A binder at this site on a DUF3006 domain-containing protein from Bacillota has to cover exposed hydrophobic side chains while accommodating the acidic and basic groups scattered among them. The surface is made of strands, loops and a short stretch of helix, and the binder is an antibody Fv.

Target sequence: MLIGKEVTHEYRGRGTVIAVGEGEIVVRFGKDYDLSFPYPREFNHMLRLRTYDPETQAEIDAAVRADRECRAAAYRRTHGRE

Starting design: VH: QVQLQESGPGLVAPSQSLSITCTVSGFSLTSSIVNWVRQPPGKGLEWLGMIYLSGGALYNSALKSRLSISKDNSKSQVFLKMNSLHTDDTARYYCARDWSLALNYWGQGTTLTVSS VL: DIVLTQSPASLSASVGETVTITCRASGNINNDLAWYQQKQGKSPQLLVYYASYLADGVPSRFSGSGSGTQYSLKINSLQPEDFGSYYCQHGGKYPYTFGGGTKLEIK

Predicted starting complex, target first:
């Protein structure tokens, strides 16, 4: 469960995940500074947010993998097998 | 399908107040941030403010004393209110979904004309 | 607040040409820059986020680049549907700010 987990931004430092929506993750930095980031697509590739907790990273990696599989299946439905 | 749609009064007299409603669908206001932007006729874009998931808001500092942004998560609505209207407030008003530090979906906008 | 200076303010070009629009920030914005296209009478549409990533459905003839305080939007092989206004936007902190716009007209 990503909500409540710590992530580290490339220059803003530590933040807490406060929401996970469609295509996005919202992270709170400090008291009330909330920012939205791409998730799960582009998350690992952009390197904007890092996690150092192995369980949190495993959950992220699974979501990235599931999203990749979902997009591949959708492509096959609209374009046939190739 | 993500959609935002603004609804407002159209024509308002100076010194009166504006109330615009942004109705959203295809996403939840409990997990997405919404911003307000306006565009005077023939001019550029001006950020007005945003509303956090918690319901707190930030405002353009030049307009802060006249603006109020609020929302009702259960109705999927975000509200913009502006007091003490001037003719300079004539513009098209947009609500937009915040995504990746950008605005990935915009409403069609609603035009406010401030005229006596 | 970050001030974005967009240039040129207007530009005329022919179909098939390559054009470049620039956006200069008053301070380092760490690639937290987006580009929008706005056709006459329509809402802005996101083209580019995080300086160089294309939004879904945006044709590959569009590309964004830059870092620090200097950013560009390039349109290769200009098509008739590309004319309109273009805006850059900073989103690295609140308030969000926009460039003054570039009006792209077909010769």
């Amino acid at each position: 469960m990503l909500i409540g987990k710590e992530v580290t931004h490339e220059y803003r430092g530590r933040g807490t995940v406060i929401a996970v929506g469609e295509g996005e993750i919202v992270v709170r930095f400090g008291k009330d500074y909330d920012l939205s980031f791409p998730y799960p697509r582009e998350f690992n590739h952009m390197l904007r947010l890092r996690t150092y907790d192995p369980e949190t990273q495993a959950e992220i990696d699974a979501a990235v993998r599931a999203d990749r599989e979902c997009r591949a299946a959708a492509y096959r439905r609209t374009h046939g097998r190739e | 399908q993500v959609q935002l749609q603004e609804s407002g009064p159209g024509l308002v007299a100076p010194s009166q107040s504006l109330s615009i409603t942004c109705t959203v669908s295809g996403f939840s206001l409990t997990s997405s941030i919404v911003n307000w932007v306006r565009q005077p006729p023939g001019k550029g874009l001006e950020w007005l403010g945003m509303i956090y998931l918690s319901g707190g808001a930030l405002y353009n500092s030049a307009l802060k004393s006249r603006l109020s942004i609020s929302k009702d998560n259960s109705k999927s609505q975000v509200f913009l209110k502006m007091n003490s209207l001037h003719t300079d407030d004539t513009a098209r008003y947009y609500c937009a979904r915040d995504w990746s530090l950008a605005l990935n979906y915009w409403g069609q906008g609603t035009t406010l004309t401030v005229s006596s | 607040d970050i001030v974005l200076t967009q240039s040129p303010a207007s530009l005329s070009a022919s179909v098939g040409e390559t054009v470049t629009i620039t956006c200069r920030a008053s301070g380092n914005i760490n690639n937290d820059l987006a580009w929008y296209q706005q056709k006459q009478g329509k809402s802005p549409q996101l083209l580019v986020y995080y300086a160089s990533y294309l939004a879904d459905g945006v044709p590959s003839r569009f590309s964004g680049s830059g870092s620090g305080t200097q950013y560009s939007l390039k349109i290769n092989s200009l098509q008739p549907e590309d004319f309109g206004s273009y805006y850059c936007q900073h989103g690295g902190k609140y308030p969000y700010t926009f460039g003054g716009g570039t009006k792209l007209e077909i010769k």

Residues are numbered sequentially along each chain, and the binder's are marked heavy or light. All structures and changes in binding come from computation, with no measurement to confirm them. Each round is compared with the parent sequence, the best design up to that point.

## Round 1: heavy 53

What does heavy L53Y do in CDR-H2?

Result: It is predicted to impair binding severely. The leucine rests on target I18 and V26, while the variant has no reliable pose. This aliphatic patch may not accommodate a larger, polar-tipped ring.

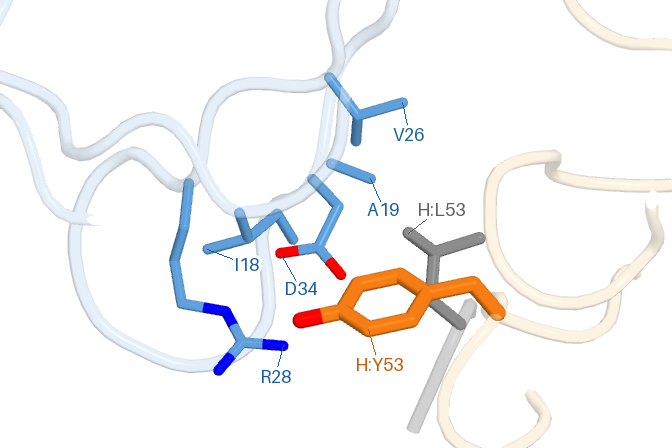
Heavy L53Y near target I18 and V26, with the old side chain gray, the new one orange and target residues blue. These views use one predicted model apiece and draw its polar contacts as dashes; the discussion ignores those that don't recur across predictions.

## Round 2: light 50

How does light Y50W fare in CDR-L2?

Result: Predicted binding is essentially unchanged, so the tyrosine stays. Tryptophan still lies against target M46 and R48 but loses the hydrogen bond to target E10, suggesting that aromatic coverage matters more than that bond.

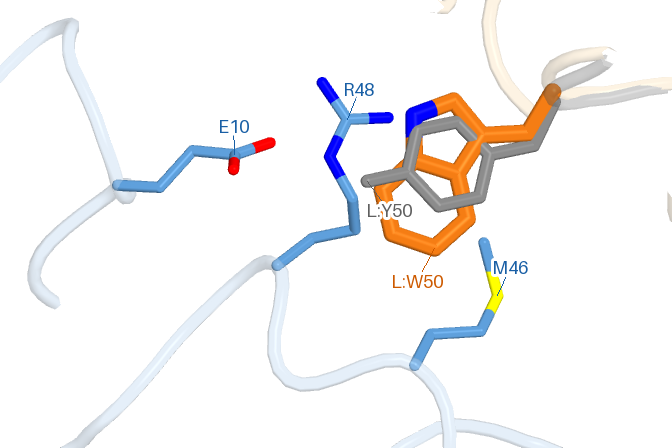
Light Y50W with target E10, M46 and R48.

## Round 3: light 49 and 93

What follows from light Y49F/K93Q, in the framework and CDR-L3?

Result: The pair is predicted to impair binding greatly. In the parent sequence, light Y49 contacts target M46, and light K93 only grazes target R12 and Y33. The variant's placement is uncertain, and the old contacts do not explain the loss.

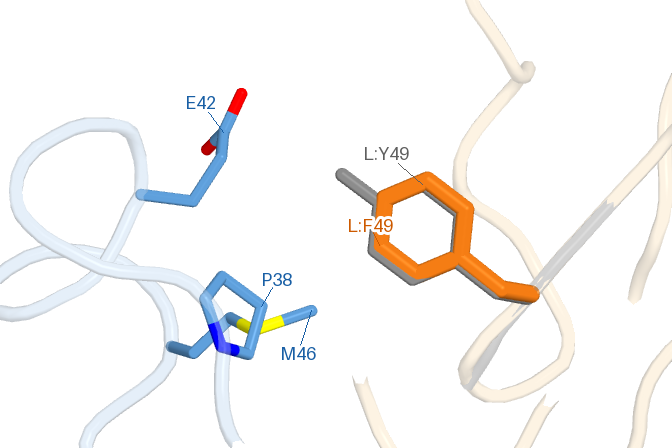
Light Y49F, overlaid on the parent's pose, near target P38, E42 and M46.

## Round 4: heavy 30 and light 32

What happens with heavy T30Y and light D32Y, one in each CDR1?

Result: Together they are predicted to impair binding sharply, and no dependable pose emerges. Heavy T30 hardly reaches target A19, whereas light D32 hydrogen-bonds to target Y11 and forms a salt bridge with target R48. Removing that charge is a plausible cause, though the substitutions are not separated.

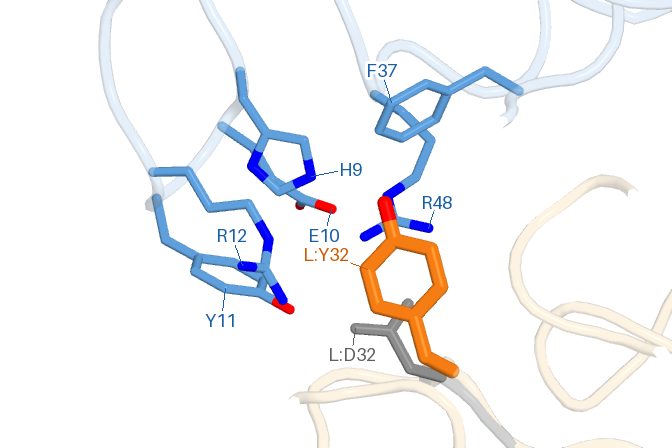
Light D32Y, overlaid on the parent's pose, near target Y11, R12 and R48.

## Round 5: light 32

And light D32R by itself?

Result: This substitution is predicted to impair binding heavily, leaving the pose unresolved. Arginine puts a positive charge where aspartate paired with target R48. Both replacements tried here remove the acid, which suggests that the salt bridge matters.

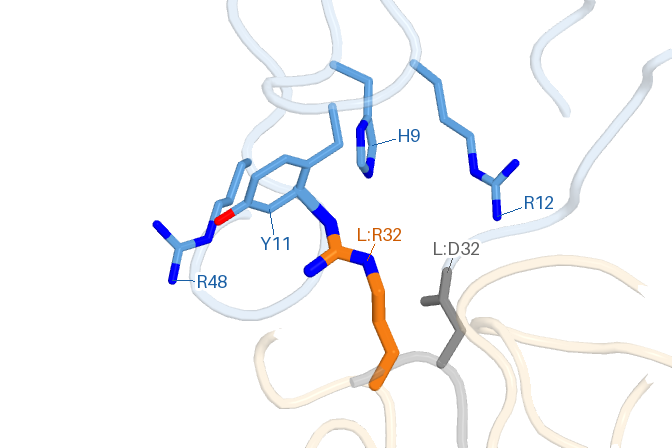
Light D32R with target Y11, R12 and R48.

## Round 6: heavy 31 and light 93

How do heavy S31V and light K93D perform together?

Result: They are predicted to impair binding. Heavy S31, in CDR-H1, skims target A19 through G21, E24 and V26, and light K93 makes only marginal contact. Without a trustworthy pose, neither the added hydrophobicity nor the charge reversal can be singled out.

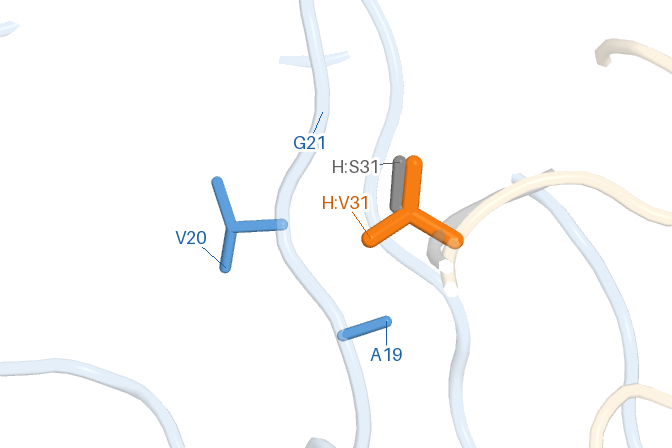
Heavy S31V beside target A19, V20 and G21.

## Round 7: heavy 100

What is the effect of heavy S100A in CDR-H3?

Result: It is predicted to improve binding and enters the parent sequence. Like serine, alanine makes a backbone-to-backbone hydrogen bond with target S36 and touches target P38. The contacts are unchanged, but shedding a hydroxyl beside the nonpolar proline may lower the cost of burial.

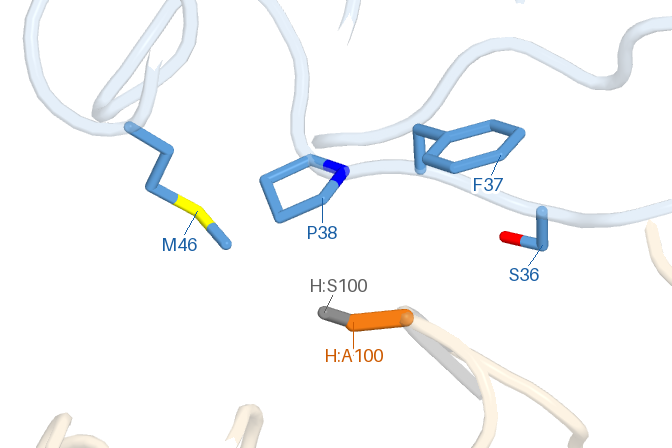
Heavy S100A with target S36, F37 and P38.

## Round 8: light 92

What does light G92E change in CDR-L3?

Result: Binding is predicted to stay about level, and glycine is retained. Both residues hydrogen-bond to target R12 through their backbone, and the added carboxylate forms no salt bridge with it.

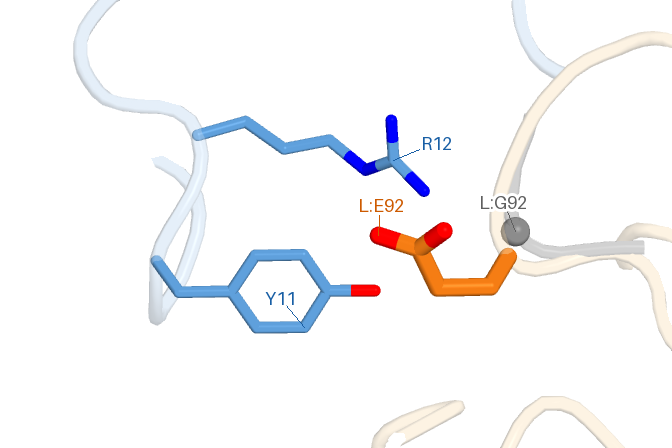
Light G92E beside target Y11 and R12.

## Round 9: heavy 52

How does heavy Y52N work out in CDR-H2?

Result: The substitution is predicted to improve binding and is carried forward. Tyrosine covers target D32, Y33 and D34 and hydrogen-bonds to the D32 backbone. Asparagine keeps that bond and the D34 contact, adding a bond to the D32 side chain.

The smaller residue may let its neighbors settle closer: heavy I33 now reaches target L35, heavy L58 meets target Y33, and heavy S54 hydrogen-bonds to target R28. Light Y50 loses its bond to target E10.

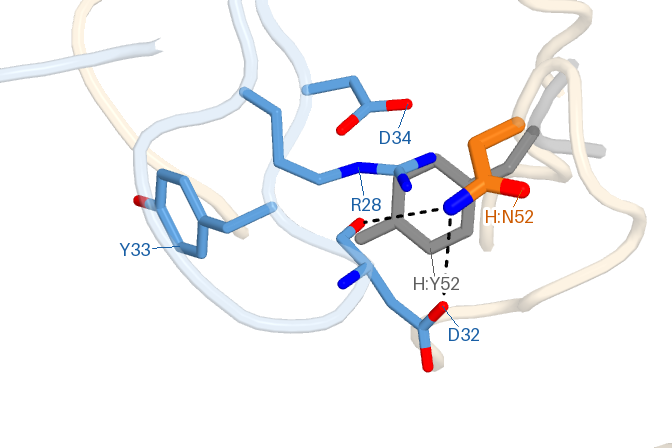
Heavy Y52N with target R28, D32, Y33 and D34.

## Round 10: heavy 31 and 33

What comes of heavy S31V/I33L in CDR-H1?

Result: This pair is predicted to improve binding, and both join the parent sequence. Valine sits against target A19 and G21, where serine made little contact. Leucine adds target V26 to isoleucine's contacts with D34 and L35, and the heavy L53 backbone gains a hydrogen bond to target D34. Fuller nonpolar coverage probably helps, though the credit cannot be divided. Round 6 evidently did not rule out this valine.

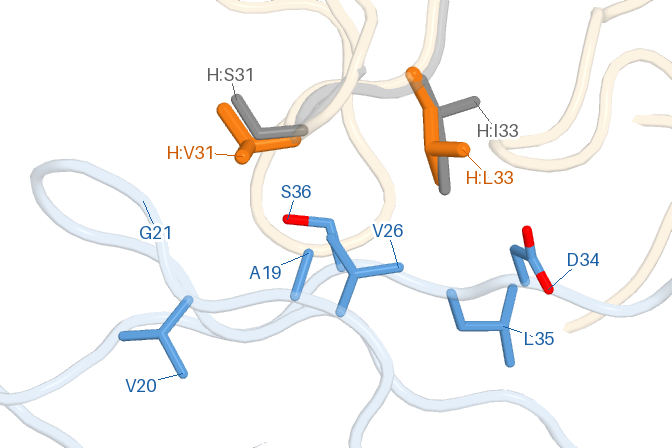
Heavy S31V/I33L with target A19, G21, V26, D34 and L35.

## Round 11: heavy 53 and light 53

What about heavy L53E with light Y53R, one in each CDR2?

Result: The combination is predicted to impair binding drastically, with no credible pose. Heavy L53 covers target I18 and V26, and light Y53 lies on target E42 and M46. Either new charge could be costly against those hydrophobic side chains.

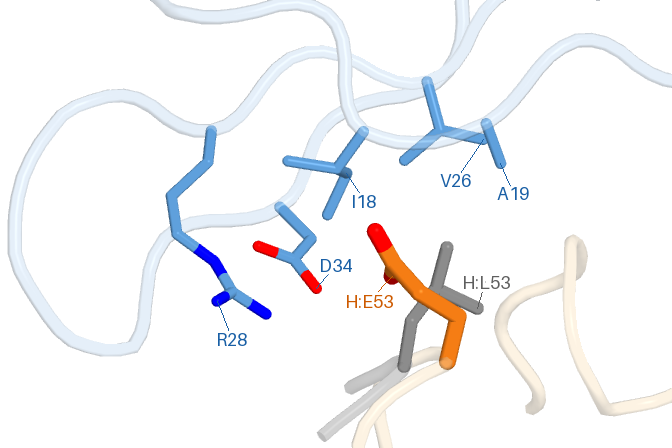
Heavy L53E, overlaid on the parent's pose, near target I18, V26 and R28.

## Round 12: heavy 58

Where does heavy L58F, in CDR-H2, lead?

Result: No appreciable change in binding is predicted, so leucine remains. Phenylalanine keeps the contact with target Y33 but drops target D32. Heavy S54 and R97 gain hydrogen bonds to target D32 and the E22 backbone, respectively, while heavy L101 loses a backbone bond to target S36. These shifts may cancel.

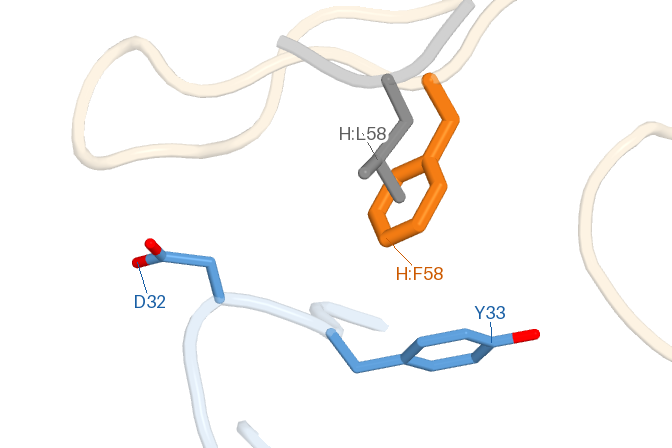
Heavy L58F with target D32 and Y33.

## Round 13: heavy 100 and light 50

What happens when heavy A100V accompanies light Y50V?

Result: The two are predicted to impair binding. Heavy V100 adds contact with target F37, but heavy W99 leaves target P38 and heavy L101 loses its backbone bond to target S36. Light V50 keeps target M46 but no longer reaches R48. Crowding in CDR-H3, the missing ring, or both could be responsible.

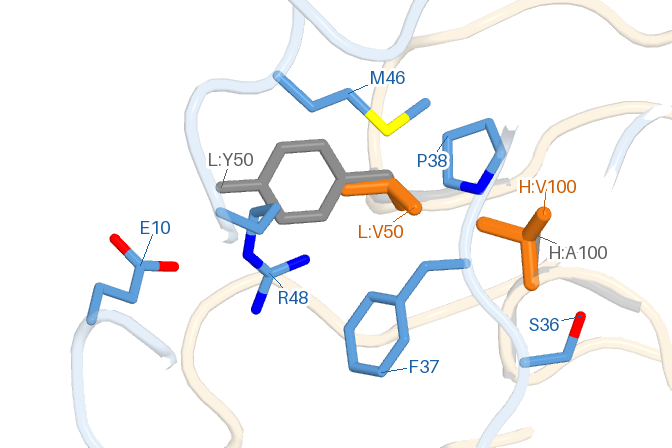
Heavy A100V and light Y50V with target S36, F37, P38, M46 and R48.

## Round 14: heavy 33

How does heavy L33H compare?

Result: It is predicted to impair binding strongly. Histidine touches only target D34, giving up V26 and L35. Heavy N52 and L53 lose their contact and backbone bond, respectively, with target D34, and heavy S54 loses target R28, although heavy R97 gains a bond to the target E22 backbone. A polar ring seems ill suited to this hydrophobic spot.

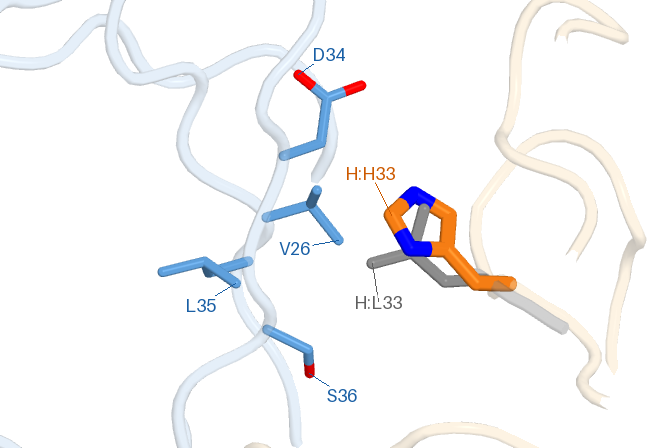
Heavy L33H with target V26, D34 and L35.

## Round 15: heavy 33

And heavy L33V?

Result: Valine is predicted to impair binding, though less than histidine. It also keeps only target D34, but the neighboring contacts survive. Although nonpolar, it appears too short to reach target V26 and L35.

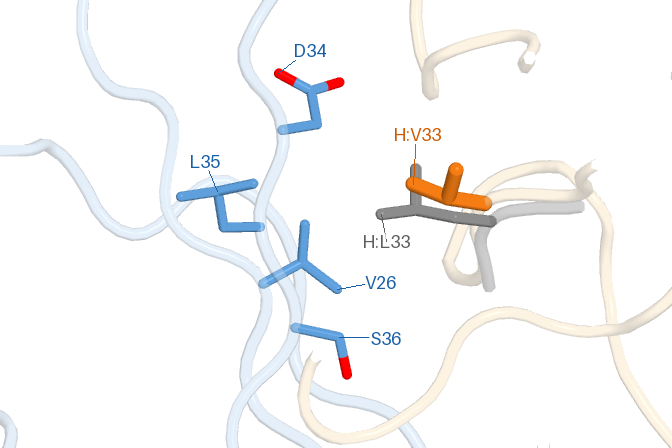
Heavy L33V with target V26, D34 and L35.

## Round 16: heavy 32

What does heavy S32E do in CDR-H1?

Result: It is predicted to impair binding markedly, and the pose becomes uncertain. Serine hydrogen-bonds to target E24, whereas a longer, negatively charged glutamate probably repels it.

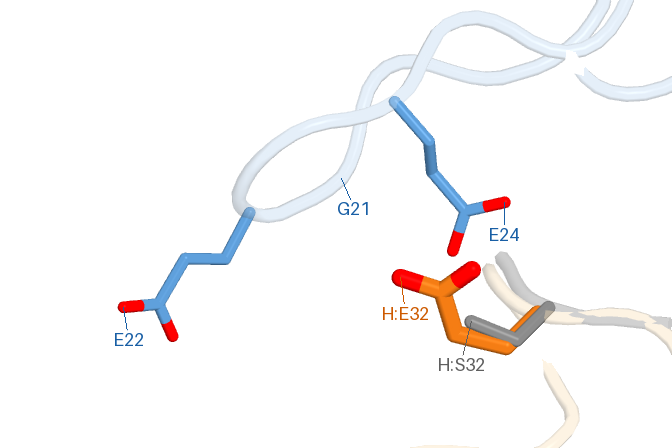
Heavy S32E, overlaid on the parent's pose, near target G21, E22 and E24.

## What this target wants

The best design carries heavy S31V/I33L/Y52N/S100A with the original light chain. It is predicted to bind far better than the start, with a confidently modelled interface.

Final design: VH: QVQLQESGPGLVAPSQSLSITCTVSGFSLTVSLVNWVRQPPGKGLEWLGMINLSGGALYNSALKSRLSISKDNSKSQVFLKMNSLHTDDTARYYCARDWALALNYWGQGTTLTVSS VL: DIVLTQSPASLSASVGETVTITCRASGNINNDLAWYQQKQGKSPQLLVYYASYLADGVPSRFSGSGSGTQYSLKINSLQPEDFGSYYCQHGGKYPYTFGGGTKLEIK

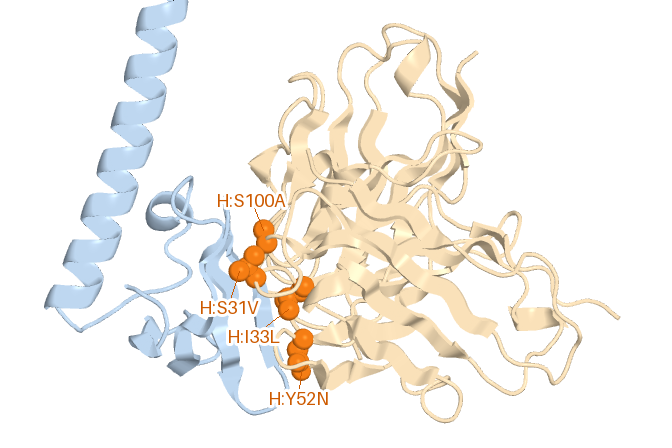
The final complex, with the target pale blue, the binder pale orange and side chains that differ from the start as orange spheres.

The predictions favor aliphatic coverage of the target's strands: leucine at heavy 33 for V26 and L35, and at heavy 53 for I18 and V26, with valine at heavy 31 fitting over A19 and G21. They prefer compact residues at heavy 52, where asparagine meets target D34, and heavy 100, where alanine pairs its backbone with target S36. An aromatic ring at light 50 suits target M46 and R48.

Among polar contacts, they favor light D32 opposite target R48 and Y11, and heavy S32 opposite target E24. Heavy R97 and light D56 form salt bridges with target E24 and R41, and heavy W99 and light Y94 lie on target P38 and Y33, but none of the four is varied.

The predictions argue against removing the acid at light 32, adding one at heavy 32, placing a polar or shorter residue at heavy 33, and putting tyrosine, or possibly a charge, at heavy 53.